# Substitutions in a minibinder against Psb28

The target is the photosystem II reaction center Psb28 protein of Gloeothece citriformis.

Target sequence: MAQIQFARGLVEDAIPTIRLTRSRTGDSGTATFYFESPNIFADEQTQEVTGMYLIDSEGEIVSREVKGKFINGKPHAIEAILIMNSPDEWERFMRFMERYAQEHGLEFTKA

Starting binder sequence: MKTVRVTISNYMGTGKNIEVEIDLPDVSPDAEVEAVMIKQDEESDDVFVTIFLIGEDESEEVPIPKAELDKREAVQ

The two are predicted to dock like this:
Amino acid sequence: MAQIQFARGLVEDAIPTIRLTRSRTGDSGTATFYFESPNIFADEQTQEVTGMYLIDSEGEIVSREVKGKFINGKPHAIEAILIMNSPDEWERFMRFMERYAQEHGLEFTKA
Amino acid sequence: MKTVRVTISNYMGTGKNIEVEIDLPDVSPDAEVEAVMIKQDEESDDVFVTIFLIGEDESEEVPIPKAELDKREAVQ
Repeated sequence: MAQIQFARGLVEDAIPTIRLTRSRTGDSGTATFYFESPNIFADEQTQEVTGMYLIDSEGEIVSREVKGKFINGKPHAIEAILIMNSPDEWERFMRFMERYAQEHGLEFTKA
Repeated sequence: MKTVRVTISNYMGTGKNIEVEIDLPDVSPDAEVEAVMIKQDEESDDVFVTIFLIGEDESEEVPIPKAELDKREAVQ
């Protein structure tokens, strides 16, 4: 099981666009997530964004670098940045991505 | 230019795998691929391939239209 939440207990079903930058040494990396029209912004939702939680069987990865994007005073998109400071954190993130893809009907293959 | 060979597994539930070559004209041929993510979109019947590169600033998302995939399925 793998899911993304922006408020604890609320599973996000929108599939993000993801950009990855990894240092040539592999010691650091950044993943940038862009969620257009995420369901936490649905009109019925009262919960506020408290972070980005990448949750799977191994536990969770947390980012507090989460920004809302607004059009006409209404939230439209979320941009979240995950900073990884070690090869171990990168490999943990890659395992999350494999599980996330499987749960959401995506295919994810490490090269 | 970088060319990436990608396998689309169980194409639209058919049990067949389709192999495609994707050209990334703005990417160095020396770039290494970290991972590939594939979404087979049931609504449009298109396939979206996201290629994650090592040492590059951006991943590349490449839509492959159904007509192209059907041609490759027929050959493979």

Every structure and binding effect described here is a computational prediction, not a measurement.

## Trp34, Met38 and Val56

The binder receives tryptophan in place of Glu34, methionine in place of Ile38 and valine in place of Glu56. Glu34, on its third strand, forms a salt bridge with target Arg22, hydrogen-bonds to Trp90, rests against Met94 and pairs backbones with Ala111. Ile38 pairs with target Glu107, and Glu56 grazes target Thr21.

One would expect this mutant to bind far more weakly than the starting design, which remains the running best. No reliable complex emerges, so no single substitution can be blamed.

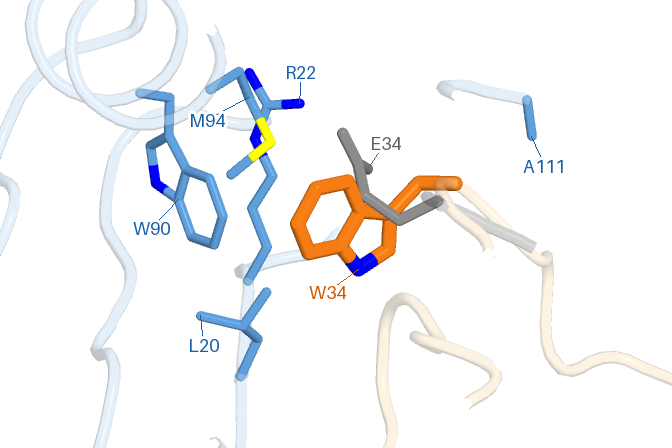
Tryptophan (orange) in place of Glu34 (gray), with target Leu20, Arg22, Trp90 and Met94 in blue. These views use one predicted model apiece and draw its polar contacts as dashes; a bond that most other predictions lack is treated as absent in the text.

## Trp34

Tryptophan in place of Glu34, the partner of target Arg22 and Trp90, now comes alone. If the binder takes on this substitution, its engagement will likely be impaired. Its placement is uncertain; in this background, the ring apparently fails to repay the lost polar bonds.

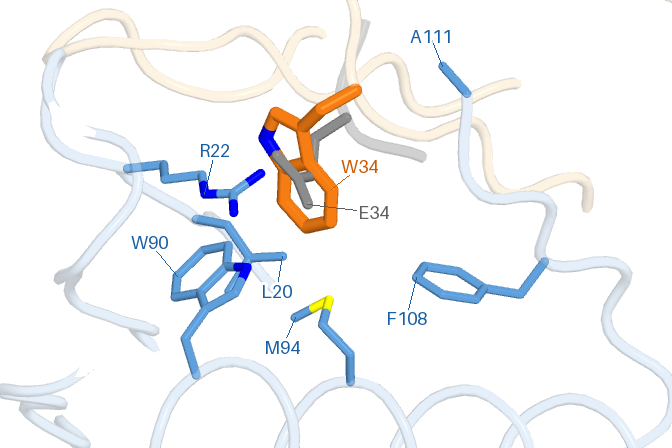
Tryptophan in place of Glu34, with target Arg22, Trp90 and Phe108.

## Leu34 and Leu52

This mutant has leucine in place of both the salt-bridging Glu34 and Phe52, a fourth-strand residue lying against target Leu20 and Phe108. As far as predicted binding goes, the pair is highly detrimental. No dependable binding mode appears, perhaps because a charge pair and an aromatic surface vanish together.

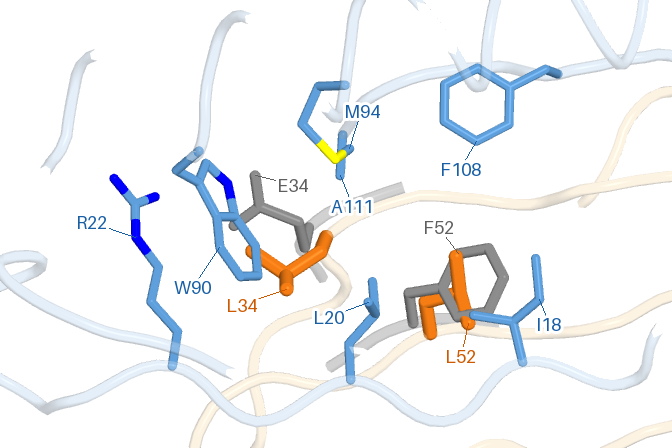
Leucine in place of Glu34 and Phe52, with target Leu20, Arg22, Trp90 and Phe108.

## Glu37, His38 and Gln55

Glutamate stands in place of Met37, histidine in place of Ile38 and glutamine in place of Gly55. On the target, the methionine touches Met97, Leu106 and Phe108, the isoleucine lies along Glu107, and the glycine skims Arg22 and Arg24.

The combination is expected to weaken binding greatly. The complex is poorly defined, but a carboxylate facing a hydrophobic patch is a plausible liability.

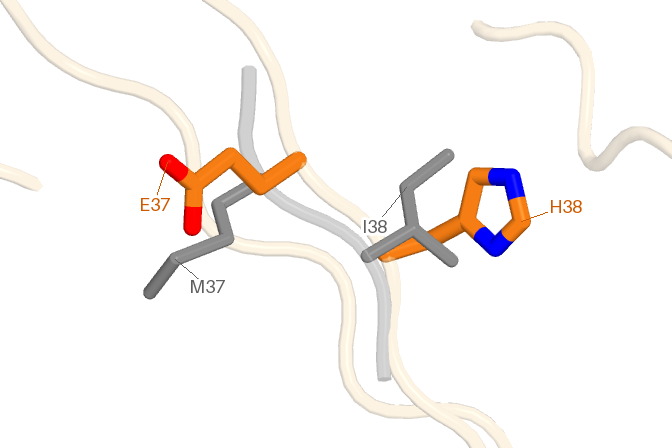
Glutamate in place of Met37 and histidine in place of Ile38, with the old binder overlaid on the new pose.

## Ala59

Alanine in place of Ser59 alters a loop residue that hydrogen-bonds to the backbone of target Ile18. Versus the running best, the mutant is predicted to bind worse. It finds no settled position, suggesting that the hydroxyl helps tether the loop.

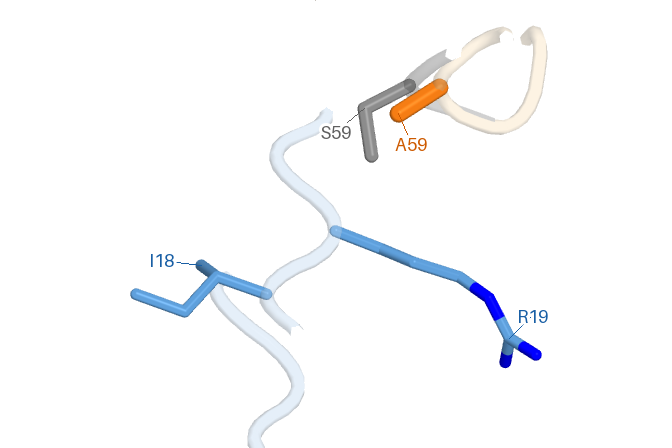
Alanine in place of Ser59, with target Ile18 and Arg19.

## His8, Met52 and Gln55

Histidine in place of Ile8 joins methionine in place of Phe52 and glutamine in place of Gly55. Ile8, on the first strand, and Gly55 only brush the target, whereas Phe52 covers target Leu20 and Phe108.

One would expect this mutant to bind much more weakly than the running best. Its geometry is unreliable, though the result again fits a need for the ring at position 52.

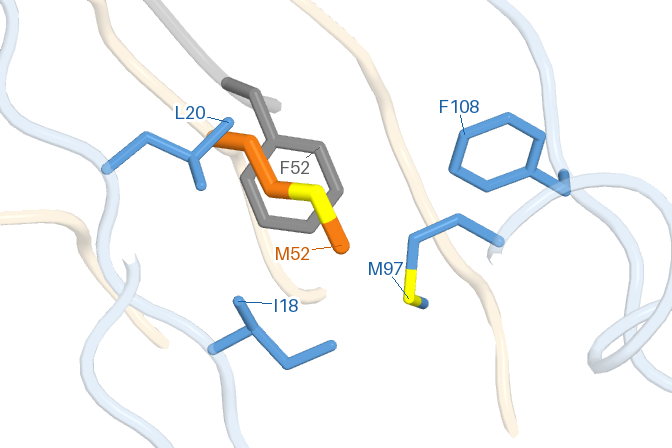
Methionine in place of Phe52, with target Ile18, Leu20, Met97 and Phe108.

## Tyr37 and Trp58

Tyrosine goes in place of Met37, which meets target Met97, Leu106 and Phe108, and tryptophan in place of Glu58, which grazes target Arg19. If the binder takes on both, its engagement will likely be preserved.

Tyr37 keeps the methionine's partners, adds target Ile18 and hydrogen-bonds to the backbone of target Pro16. Trp58 lies on target Arg19 and Leu20. The surface seems to accommodate larger rings without rewarding them, and neither is kept.

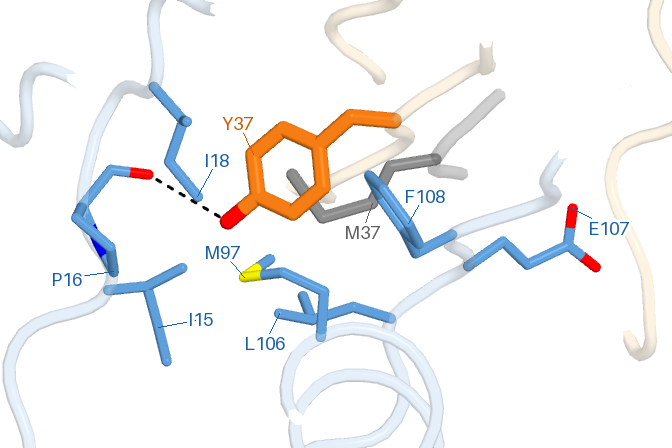
Tyrosine in place of Met37, with target Pro16, Ile18, Met97, Leu106 and Phe108.

## Tyr34

Tyrosine in place of Glu34 removes the carboxylate that engages target Arg22 and Trp90. As far as computed binding goes, the substitution is neutral, and it is not retained.

Tyr34 rests against target Leu20 and Trp90 and hydrogen-bonds to the backbone of Leu20 and Thr21. A ring with a polar tip may be an even trade for the salt bridge.

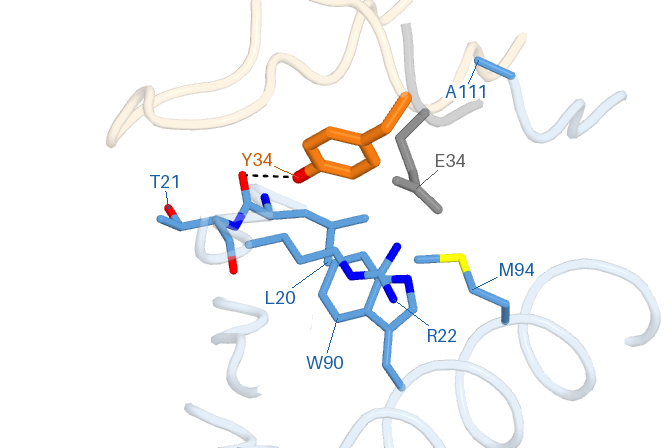
Tyrosine in place of Glu34, with target Leu20, Thr21, Arg22 and Trp90.

## Ala8 and Met57

Alanine comes in place of Ile8, which skims target Glu107, and methionine in place of Asp57, a loop residue whose backbone hydrogen-bonds to target Thr21. The pair is expected to weaken binding. No trustworthy contacts explain this, although trimming Ile8 could loosen the binder's own fold.

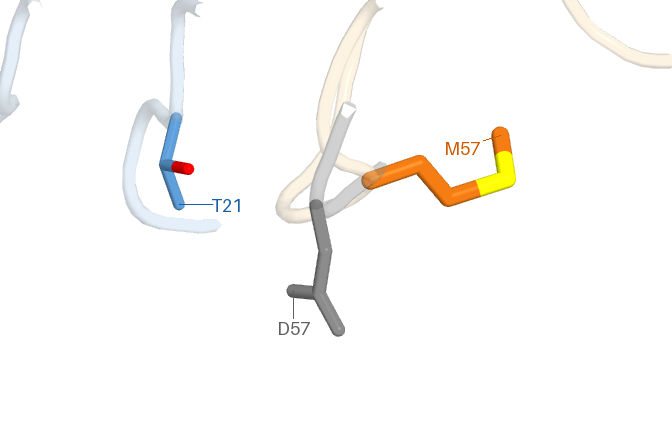
Methionine in place of Asp57, with target Thr21.

## Asp28 and Ile57

This mutant carries aspartate in place of Ser28, which has no lasting target contact, and isoleucine in place of Asp57, the partner of target Thr21. Versus the running best, it is predicted to bind better, and both substitutions are carried forward.

Asp28 stays off the interface, and Ile57 only brushes target Leu20 and Thr21. Elsewhere, binder Met37 reaches target Ile18 and binder Glu56 settles on target Thr21. The branched side chain may reshape the loop, but its contribution is not isolated here.

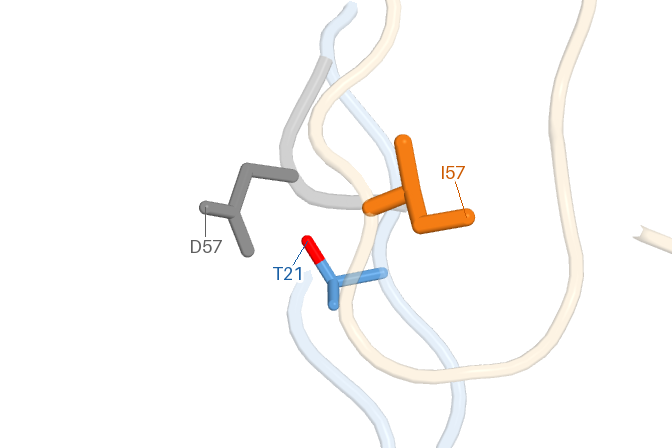
Isoleucine in place of Asp57, with target Thr21.

## Trp34, Thr36 and Pro74

Tryptophan in place of Glu34 comes with threonine in place of Val36 and proline in place of Ala74. Glu34 still engages target Arg22 and Trp90, Val36 pairs backbones with target Thr109, and Ala74 has no steady target partner.

One would expect this mutant to bind far more tightly, and it becomes the running best. Trp34 nestles among target Leu20, Arg22, Trp90, Met94 and Phe108, keeping the backbone bond to Ala111. Thr36 preserves the strand pairing, Pro74 stays off the interface, and binder Ala35 gains target Lys110.

A broad indole suits this largely hydrophobic site between the target's strands and helix. Yet tryptophan alone is unfavorable in the starting design, so any benefit probably depends on its companions or on the previously adopted substitutions.

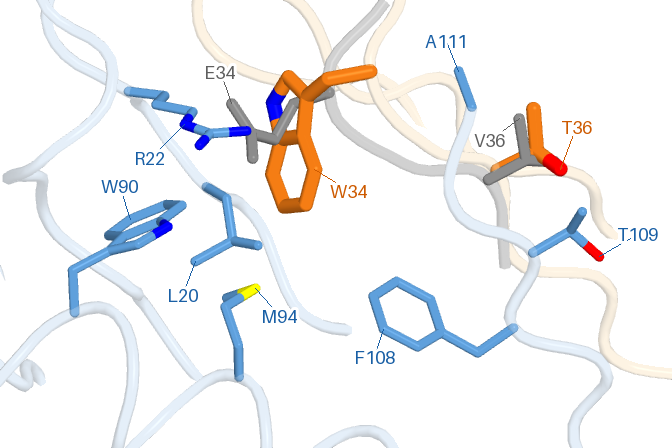
Tryptophan in place of Glu34 and threonine in place of Val36, with target Leu20, Arg22, Trp90, Met94 and Thr109.

## Glu12

Glutamate in place of Met12 changes a loop residue with no persistent target contact. If the binder takes it on, engagement will likely be preserved. Glu12 also finds no partner, which probably explains the indifference, and the running best stands.

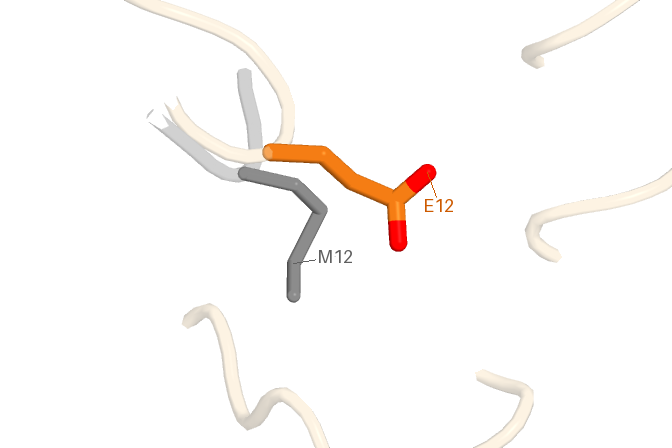
Glutamate in place of Met12, with no target residue near enough to show.

## Thr61

Threonine goes in place of Glu61, a fifth-strand residue resting on target Thr17. As far as predicted binding goes, the substitution is slightly beneficial, and it joins the running best.

Thr61 only grazes target Thr17 and Ile18, while binder Lys39 gains target Ile15 and binder Ile54 leaves target Arg24. These shifts offer no clear explanation.

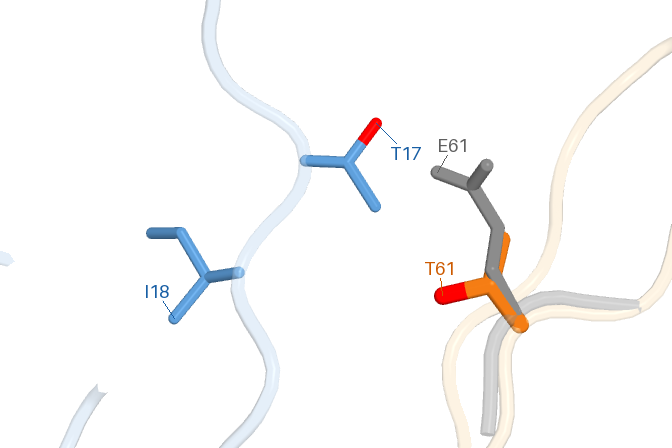
Threonine in place of Glu61, with target Thr17 and Ile18.

## Val36, Asp43 and Lys54

Valine in place of Thr36 accompanies aspartate in place of Glu43 and lysine in place of Ile54. Thr36 pairs with target Thr109, Glu43 lies outside the interface, and Ile54, in a loop, leans on target Arg22.

The combination is expected to weaken binding sharply. Val36 keeps the pairing and Asp43 remains unengaged, but Lys54 brings a positive charge beside target Arg22, and binder Trp34 loses target Leu20. Repulsion is a likely contributor.

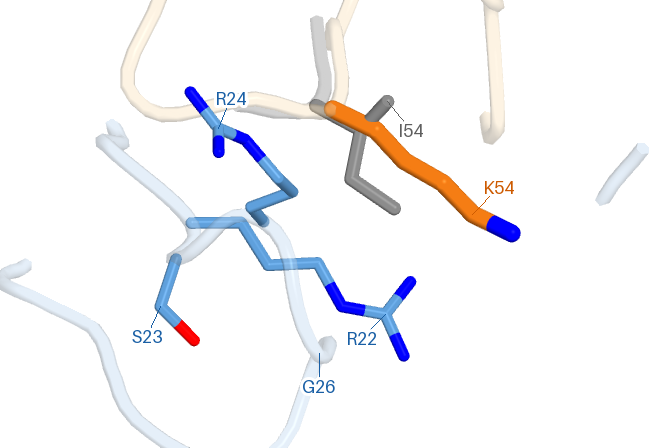
Lysine in place of Ile54, with target Arg22, Ser23 and Arg24.

## Lys54 and Asp57

Here lysine stands in place of Ile54, the neighbor of target Arg22, and aspartate in place of Ile57, which skims target Leu20 and Thr21. Versus the running best, the mutant is predicted to bind far worse. No convincing complex forms, possibly because charging both positions unsettles the loop.

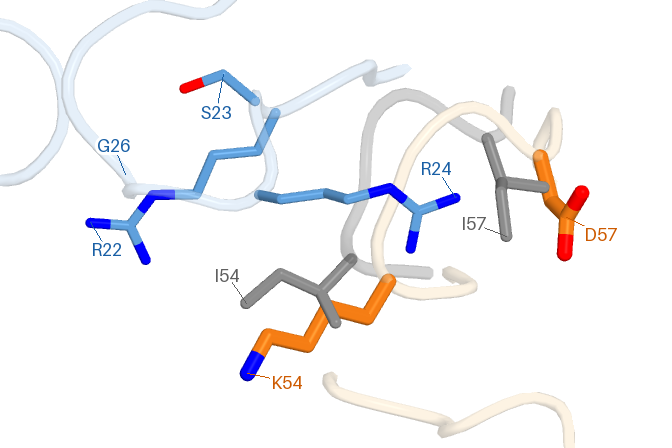
Lysine in place of Ile54 and aspartate in place of Ile57, with target Arg22 and Arg24.

## Ala40, Lys54 and Asp58

Alanine in place of Gln40 joins lysine in place of Ile54 and aspartate in place of Glu58. Gln40 has no regular target partner, Ile54 touches target Arg22, and Glu58 now forms a salt bridge with target Arg19.

One would expect much weaker binding than the running best offers. Asp58 retains the salt bridge and Ala40 stays unengaged, while Lys54 again crowds target Arg22. Like charges are the most plausible cause.

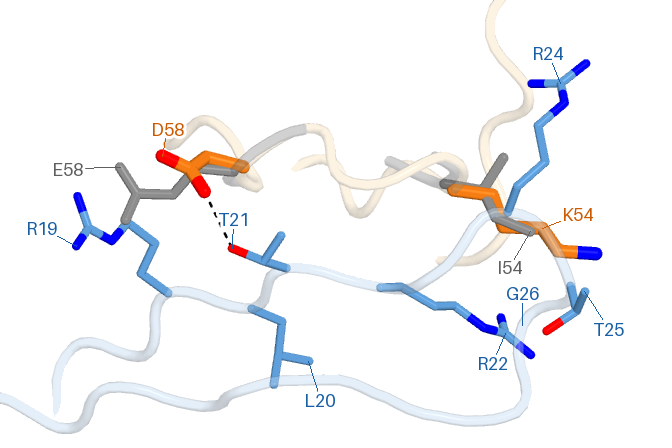
Lysine in place of Ile54 and aspartate in place of Glu58, with target Arg19, Thr21 and Arg22.

## Asn57

Asparagine in place of Ile57 alters a residue in only light contact with target Leu20 and Thr21. If the binder takes it on, engagement will likely be severely impaired.

Asn57 brushes the same residues, but binder Ile54 shifts from target Arg22 to Arg24, and binder Ala35 and Lys39 lose target Lys110 and Ile15, respectively. Isoleucine therefore seems to act indirectly, perhaps by holding the loop in shape.

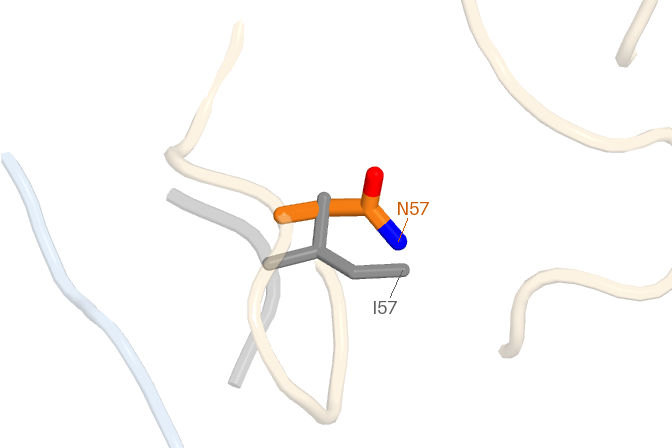
Asparagine in place of Ile57, with no target residue near enough to show.

## Lys54, Phe58 and Ala59

This mutant has lysine in place of Ile54, phenylalanine in place of Glu58 and alanine in place of Ser59. The old residues engage target Arg22, Arg19 and the Leu20 backbone, respectively. As far as modelled binding goes, the set is strongly detrimental.

Lys54 disengages, Phe58 trades the salt bridge for contact with target Leu20 and Arg22, and Ala59 keeps its backbone pairing but lacks the hydroxyl. Binder Trp34 loses target Leu20, Arg22 and Trp90, suggesting that the new ring competes for its site.

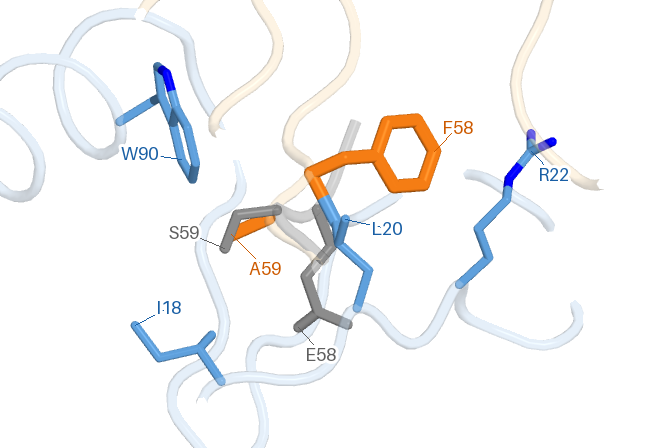
Alanine in place of Ser59 and phenylalanine in place of Glu58, with target Leu20, Arg22 and Trp90 and the old binder overlaid on the new pose.

## The resulting design

The overall best carries Asp28, Trp34, Thr36, Ile57, Thr61 and Pro74. Its interface is modelled with confidence, and it is predicted to bind far better than the starting design.

Final binder sequence: MKTVRVTISNYMGTGKNIEVEIDLPDVDPDAEVWATMIKQDEESDDVFVTIFLIGEIESETVPIPKAELDKREPVQ

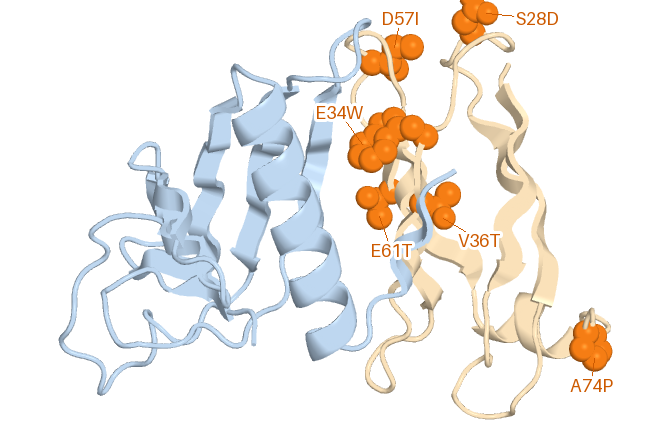
The final complex, with the target pale blue, the binder pale orange and the side chains that differ from the start as orange spheres.

## What Psb28 asks of a binder

The predictions favor backbone pairing along two stretches of the target. Binder positions 34, 36 and 38 pair with target Ala111, Thr109 and Glu107, while binder Gly55, Glu56 and Ser59 fasten the loop to target Arg22 and Leu20.

Hydrophobic side chains complete the interface. Binder Phe52 covers target Leu20 and Phe108, and Met37 meets target Leu106 and Phe108, where tyrosine also appears tolerable. Binder Trp34 fills the site beside target Trp90 and Met94, though it is favored only in combination with other substitutions. In the loop, the predictions favor a nonpolar residue at 54, isoleucine at 57, an acid at 58 facing target Arg19, and serine at 59.

They argue most directly against asparagine at 57, despite that position's scant contact. Lysine at 54, beside target Arg22, is consistently disfavored, although it never appears alone. More tentatively, they also discourage a charge at 37 and loss of the aromatic ring at 52.